The target is a RelE/ParE family toxin from a type II toxin-antitoxin system of Oenococcus oeni. Its site is a largely hydrophobic surface between a sheet and the C-terminal helix, bordered by charged side chains.

Target sequence: MLNFIFPASFNKKWRSLDLNDSDKEDLKYLIANYVKNVPLNDKGQKFPGDVIRKTAGAIKYRYAPSNTNQGKSGSYRIIYFIYSEDGQNVYFLDIYPKNVKENLTDEEENKIKVFIKKFKKELRKRRK

Starting minibinder, 64 residues: EELEEELAVEVDNPNASPEEILIFAILFYFIFNGGGGASVSLDELLRFARSEPRTFRRFLRRRQ

Predicted starting complex, target first:
Amino acid sequence: MLNFIFPASFNKKWRSLDLNDSDKEDLKYLIANYVKNVPLNDKGQKFPGDVIRKTAGAIKYRYAPSNTNQGKSGSYRIIYFIYSEDGQNVYFLDIYPKNVKENLTDEEENKIKVFIKKFKKELRKRRK
Amino acid sequence: EELEEELAVEVDNPNASPEEILIFAILFYFIFNGGGGASVSLDELLRFARSEPRTFRRFLRRRQ
């Protein structure tokens, strides 16, 4: 079962883009449906989007809201990562419209890398 | 107060580890907000999160 985790800053950006709770349920459904329909293989469970190599595991997902009749005609980029030893926690990090930026800057990618490495280190450290 | 609001995390699944999620929220806030507005060190926030389970559960119940 997937656990979807939305920090406050992500939710603020979500609302600032005029995306609502129905759109958030749509996002969760799209990710869960992808995971359900893509069979496990020798690489393990696949998640939608493309891994960003310089970030230690963050994924860039191209999100297109299923409901486009309310002026939500563009597509968005969502940055998230998956972590948990037995569960699948989906941590949302950022969202922006496609027309604002095509790719993350090196500085943004480095911040995400630092965060993910520290997060994994803190979880290993505290479990001891 | 405003730190509690900035650390709030929306979670749909009640089985999610509260400790892991709060560590995520603290680190995410500190690294991406520069930590410049906080008078409390990262280590103090992490220690608080682990020692005060009732408090950090309020952060996890922010979703409606």
């Amino acid at each position: 079962m997937l656990n979807f985790i939305f920090p406050a800053s992500f939710n603020k950006k979500w609302r600032s883009l005029d995306l609502n709770d129905s759109d958030k349920e749509d996002l969760k459904y799209l990710i869960a449906n992808y995971v359900k329909n893509v069979p496990l293989n020798d690489k393990g469970q696949k998640f939608p989007g493309d891994v960003i190599r310089k970030t230690a595991g963050a994924i860039k997902y191209r999100y297109a809201p299923s409901n486009t009749n309310q002026g939500k005609s563009g597509s968005y980029r969502i940055i998230y990562f998956i972590y948990s030893e037995d569960g699948q926690n989906v941590y949302f990090l950022d969202i922006y419209p496609k027309n604002v930026k095509e790719n993350l800057t090196d500085e943004e990618e480095n911040k995400i890398k630092v965060f993910i490495k520290k997060f994994k280190k803190e979880l290993r450290k505290r479990r001891k | 107060e405003e730190l509690e609001e900035e650390l709030a995390v929306e979670v749909d699944n009640p089985n999610a580890s509260p400790e892991e999620i709060l560590i995520f929220a603290i680190l995410f806030y500190f690294i991406f907000n520069g930590g410049g507005g906080a008078s409390v060190s990262l280590d103090e926030l992490l220690r608080f999160a682990r020692s005060e389970p009732r408090t950090f559960r309020r952060f996890l119940r922010r979703r409606q």

All structures are computed, and every effect on binding comes from a calculated interface score rather than an experiment. Each binder mutant is compared with the working design, the best so far. Residues belong to the binder unless assigned to the target.

The first mutant has aspartate in place of Glu5, which grazes target Ala8, and tyrosine in place of Ile31, which rests against target Val114 and Phe115. Predicted affinity is essentially unchanged, and neither mutation is kept. Tyr31 additionally reaches target Lys118, without evident benefit.

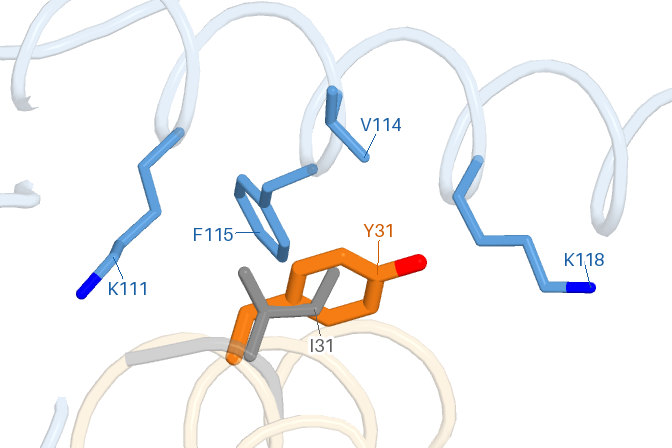
Tyrosine (orange) in place of Ile31 (gray), with target Lys111, Val114, Phe115 and Lys118 (blue). The close-ups each come from a single predicted structure, whose polar contacts are dashed; a bond that most other predictions lack is treated as absent in the text.

Methionine in place of Ile23 and leucine in place of Phe24 alter the second helix. Ile23 touches target Phe119, while Phe24 nestles among target Ile5, Pro7, Phe81, Tyr91, Leu93, Phe115 and Phe119. The pair is computed to be strongly unfavorable. No reliable binding pose emerges, perhaps because leucine cannot fill the ring's space.

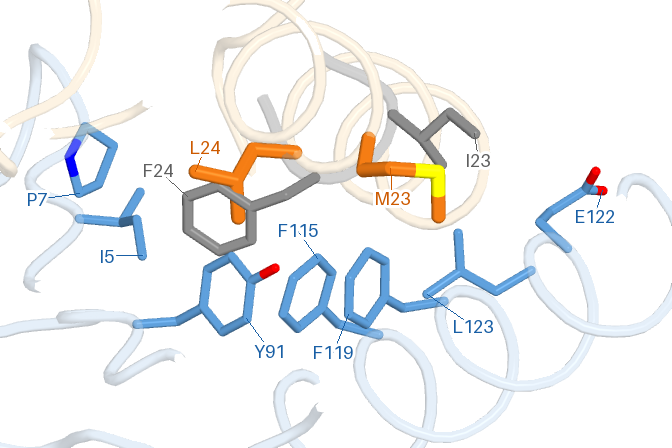
Methionine in place of Ile23 and leucine in place of Phe24, overlaid on the earlier pose near target Tyr91, Phe115 and Phe119.

Glutamate in place of Asp43 and isoleucine in place of Leu60 affect the third and fourth helices, at positions lacking persistent target contact. The score hardly moves, and the starting design stays. The new residues also make no lasting contact, which probably explains this tolerance.

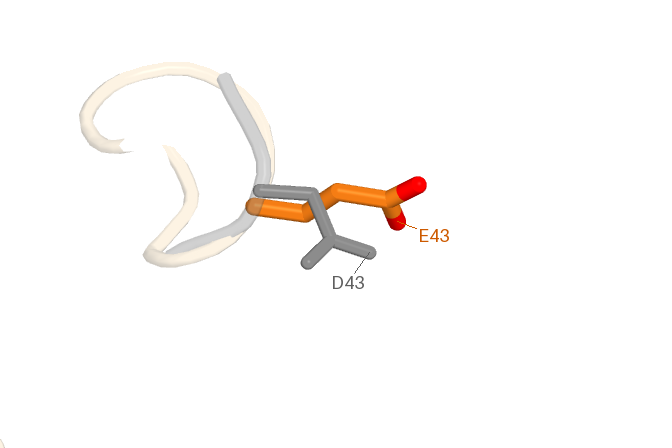
Glutamate in place of Asp43, with no target residue close enough to draw.

Leucine in place of Phe24 recurs in the hydrophobic pocket, now with aspartate in place of Glu10. This loop glutamate pairs with the backbone of target Phe6, hydrogen-bonds to target Asn11 and forms a salt bridge with target Lys24. Predicted affinity falls. The pose is again uncertain, casting suspicion on the shared loss of Phe24, although neither mutant isolates it.

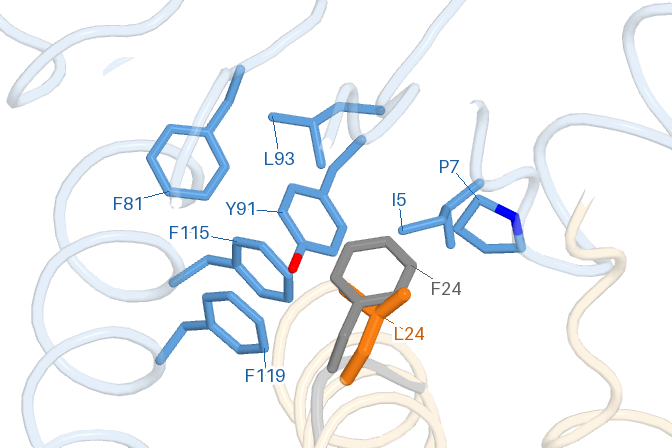
Leucine in place of Phe24, among target Ile5, Tyr91, Leu93, Phe115 and Phe119.

Arginine in place of Glu6 and lysine in place of Glu20 reverse two charges. Glu6 pairs with target Lys12, and Glu20 hydrogen-bonds to target Asn89 and Tyr91. This mutant is far inferior by the score. It cannot be placed with confidence, but repulsion from the site's basic border is plausible.

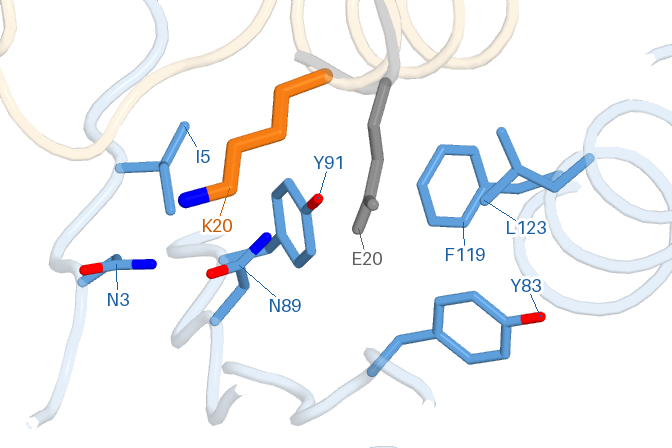
Lysine in place of Glu20, overlaid on the earlier pose near target Tyr83, Asn89 and Tyr91.

Another mutant has alanine in place of the hydrogen-bonding Glu20 and leucine in place of Phe28, which contacts target Pro7, Leu93 and Phe115. The combination is computed to be neutral and is not adopted. Ala20 touches only target Leu123, while Leu28 retains target Pro7 and Phe115. The hydrogen bonds of Glu20 thus appear dispensable in this setting.

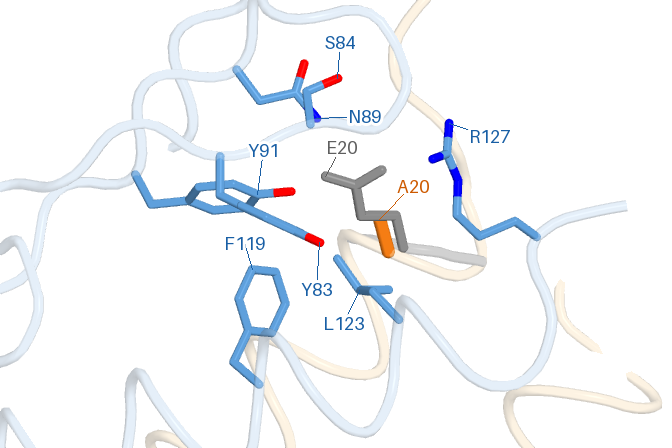
Alanine in place of Glu20, near target Asn89, Tyr91, Phe119 and Leu123.

Valine in place of Ala16, a loop residue lying against target Asn3, accompanies glutamate in place of Leu42, a third-helix residue with no stable target partner. Predicted affinity rises sharply, and both mutations enter the working design. Val16 still meets target Asn3, Glu42 forms a salt bridge with target Lys118, and Glu20 gains one with target Arg126. Better charge pairing probably contributes, though valine's added bulk may also help.

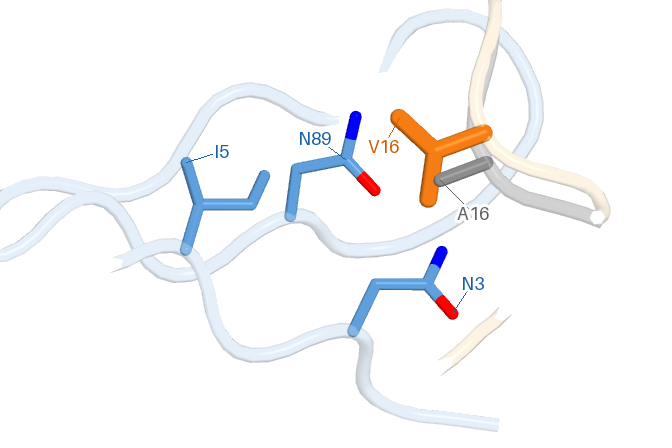
Valine in place of Ala16, beside target Asn3, Ile5 and Asn89.

Tyrosine in place of Glu10, the partner of target Asn11 and Lys24, is combined with phenylalanine in place of Leu27, which lies against target Phe115, Lys118, Phe119 and Glu122. The result is inferior by the score. Tyr10 preserves the backbone pairing but loses the side-chain hydrogen bond and salt bridge, while Phe27 finds no new partners. The bridge from Glu20 to target Arg126 also disappears, so lost polar contacts are a likely cause.

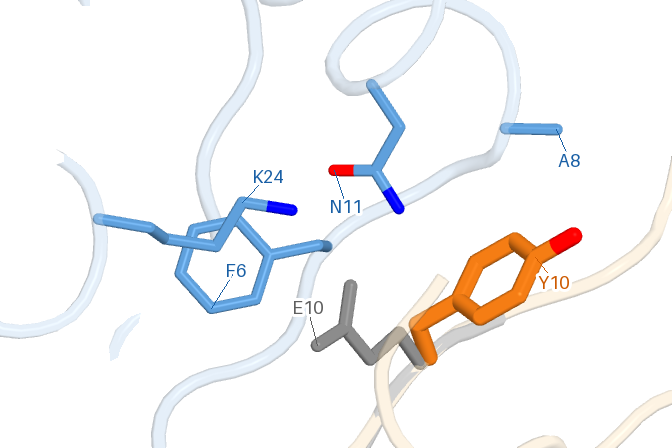
Tyrosine in place of Glu10, with target Phe6, Ala8, Asn11 and Lys24.

Next come asparagine in place of Val16, which touches target Asn3, and tryptophan in place of Glu19, which forms a salt bridge with target Arg126. Together they are computed to be unfavorable. Asn16 gains a hydrogen bond to target Asn3 as Asn13 loses its own. Trp19 leans on target Leu123 and Arg126, but the arginine loses its bridges to positions 19 and 20, suggesting that packing does not replace charge pairing here.

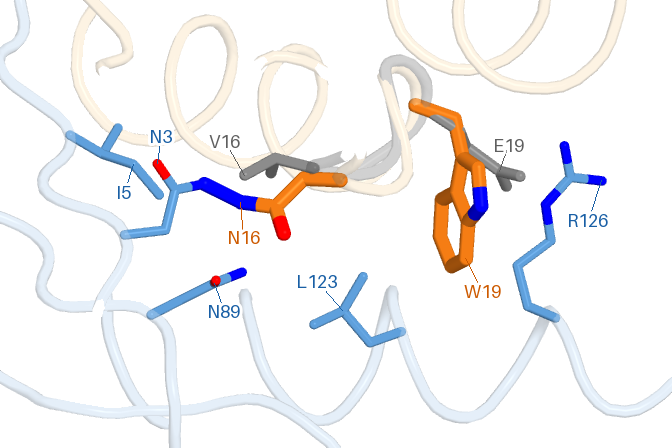
Asparagine in place of Val16 and tryptophan in place of Glu19, with target Asn3, Leu123 and Arg126.

Serine in place of the pocket-filling Phe24 is paired with leucine in place of Ile31, which here contacts target Lys111, Val114 and Phe115. Predicted affinity falls steeply. Leu31 keeps most of the old contacts, whereas Ser24 reaches only target Tyr91 and Phe119. A small polar side chain probably leaves the hydrophobic pocket underfilled.

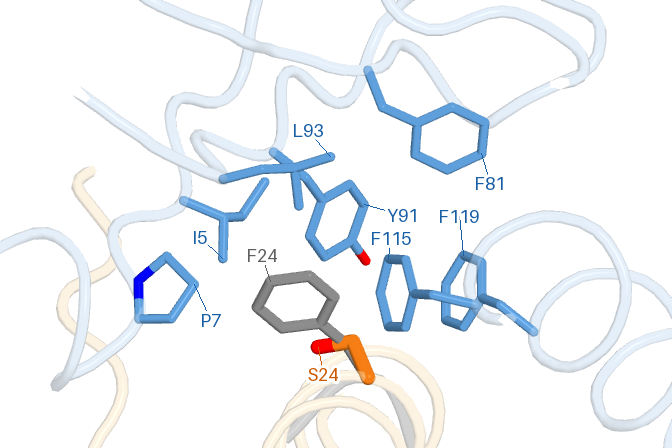
Serine in place of Phe24, among target Ile5, Pro7, Tyr91, Phe115 and Phe119.

Glutamine in place of Glu19 neutralizes a partner of target Arg126, and tryptophan in place of Leu27 enlarges a residue facing the target's C-terminal helix. By the score, the mutant is markedly inferior. Gln19 hydrogen-bonds to the arginine, Glu20 loses its bridge to it, and Trp27 lacks leucine's contact with target Phe119. Weaker electrostatic attraction and an ill-fitting ring may both matter.

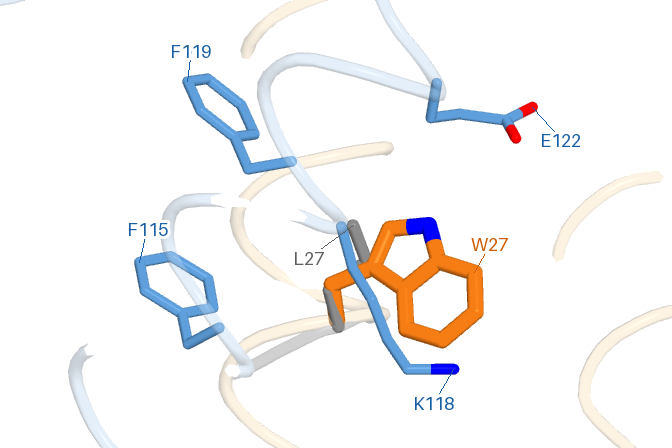
Tryptophan in place of Leu27, with target Phe115, Lys118, Phe119 and Glu122.

Aspartate in place of Ser17, a loop residue that only brushes target Arg126, comes with valine in place of Leu27, against the same target helix. This pair is computed to be favorable and is carried forward. Asp17 forms a salt bridge with the arginine. Val27 touches just target Phe115 and Lys118, while Ile23 and Leu46 gain contact with target Leu123 and Glu122, respectively. The benefit could reflect the added charge, closer seating of the helices, or both.

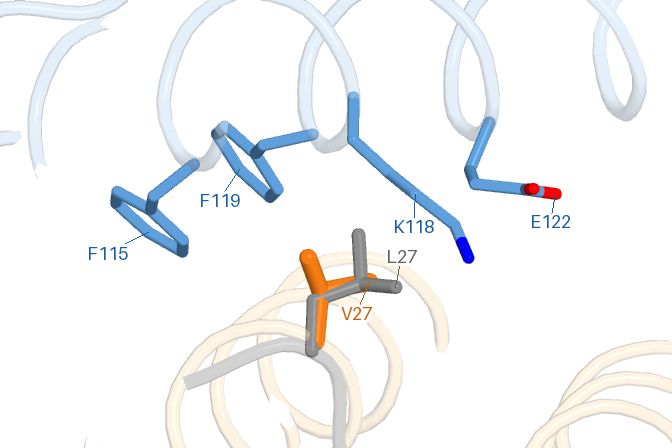
Valine in place of Leu27, with target Phe115, Lys118, Phe119 and Glu122.

Glutamate in place of Ile21, which rests on target Ile5, is tested with leucine in place of Val27, the neighbor of target Phe115 and Lys118. A large fall in predicted affinity follows. Leu27 regains target Phe119, but Glu21 has no lasting target contact. Since earlier working designs accommodate Leu27, putting a charge at hydrophobic position 21 is the likelier cause.

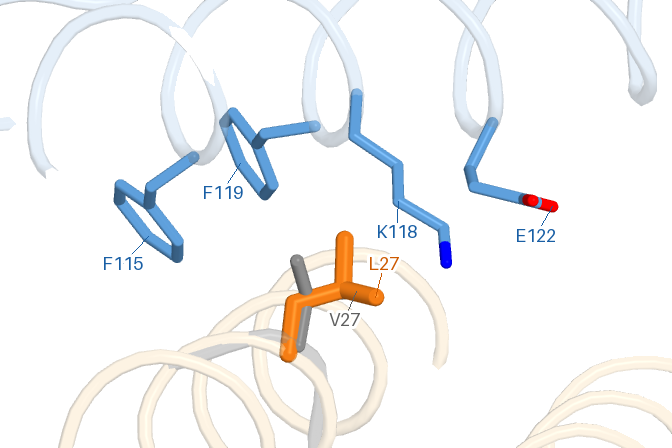
Leucine in place of Val27, with target Phe115, Lys118, Phe119 and Glu122.

Tryptophan in place of Val11, another neighbor of target Ile5, joins isoleucine in place of Glu20, the polar partner of target Asn89, Tyr91 and Arg126. The mutant is inferior by the score. Trp11 adds no partners, and Ile20 merely lies against target Leu123 and Arg126. Given the earlier tolerance of Ala20, the cost may lie in the since-acquired salt bridge, now lost, or in the fit of either new side chain.

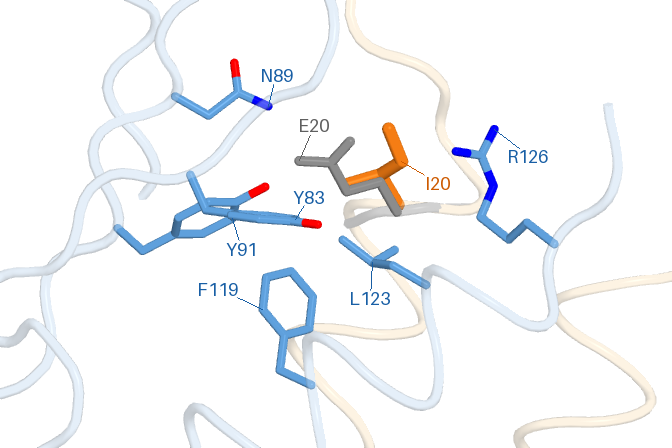
Isoleucine in place of Glu20, near target Asn89, Tyr91, Leu123 and Arg126.

Aspartate in place of Glu5, at the fringe of target Ala8, returns with serine in place of Glu42, the partner of target Lys118. The change is computed to be highly unfavorable. Asp5 remains peripheral, Ser42 loses the salt bridge, and Asp43 now sits near the like-charged target Glu122. Because Asp5 appears harmless in the first mutant, losing Glu42 is probably responsible.

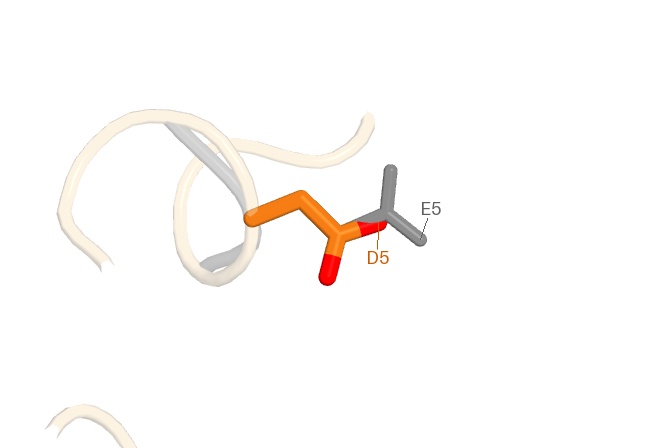
Aspartate in place of Glu5, with no target residue near enough to show.

Tyrosine in place of Ile31, which contacts target Val114 and Phe115, is now combined with isoleucine in place of Leu60, which has no regular target contact. Predicted affinity falls greatly, although each mutation appears in an earlier neutral mutant. Tyr31 again reaches target Lys118, and the bridge from Glu42 to that lysine vanishes. The ring may disrupt an interaction that the starting design lacks.

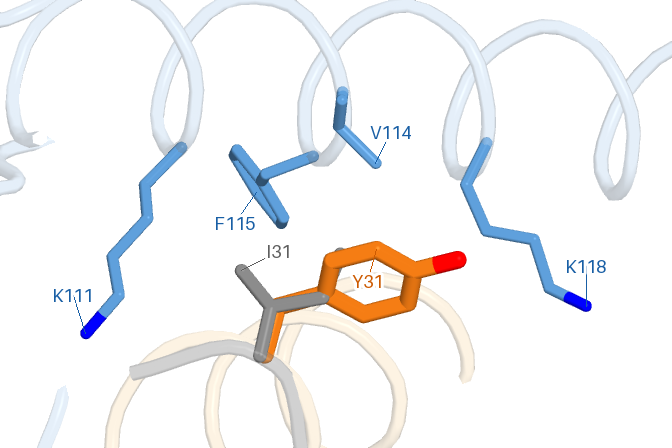
Tyrosine in place of Ile31, with target Lys111, Val114, Phe115 and Lys118.

The best design overall carries Val16, Asp17, Val27 and Glu42. It is far superior to the start by the score, and its interface is predicted with moderate confidence.

Final sequence: EELEEELAVEVDNPNVDPEEILIFAIVFYFIFNGGGGASVSEDELLRFARSEPRTFRRFLRRRQ

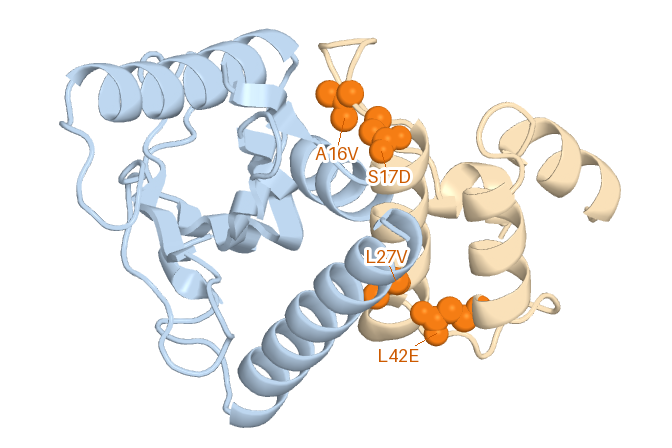
The final complex, with the target pale blue, the binder pale orange and the mutated side chains as orange spheres.

The predictions favor a hydrophobic second helix, with Phe24 filling the pocket, Ile21 covering target Ile5, and aliphatic residues at positions 27 and 31. Alongside it, a loop pairs with the target backbone and presents Glu10 to target Asn11 and Lys24, while Val16 meets target Asn3. At the border they favor acidic side chains, with Glu42 facing target Lys118 and Asp17, Glu19 and Glu20 around target Arg126. Although paired mutations leave individual effects uncertain, the predictions argue against shrinking Phe24, charging position 21, reversing the acidic charges, or placing large rings at positions 27 and 31 once target Lys118 is engaged in a salt bridge.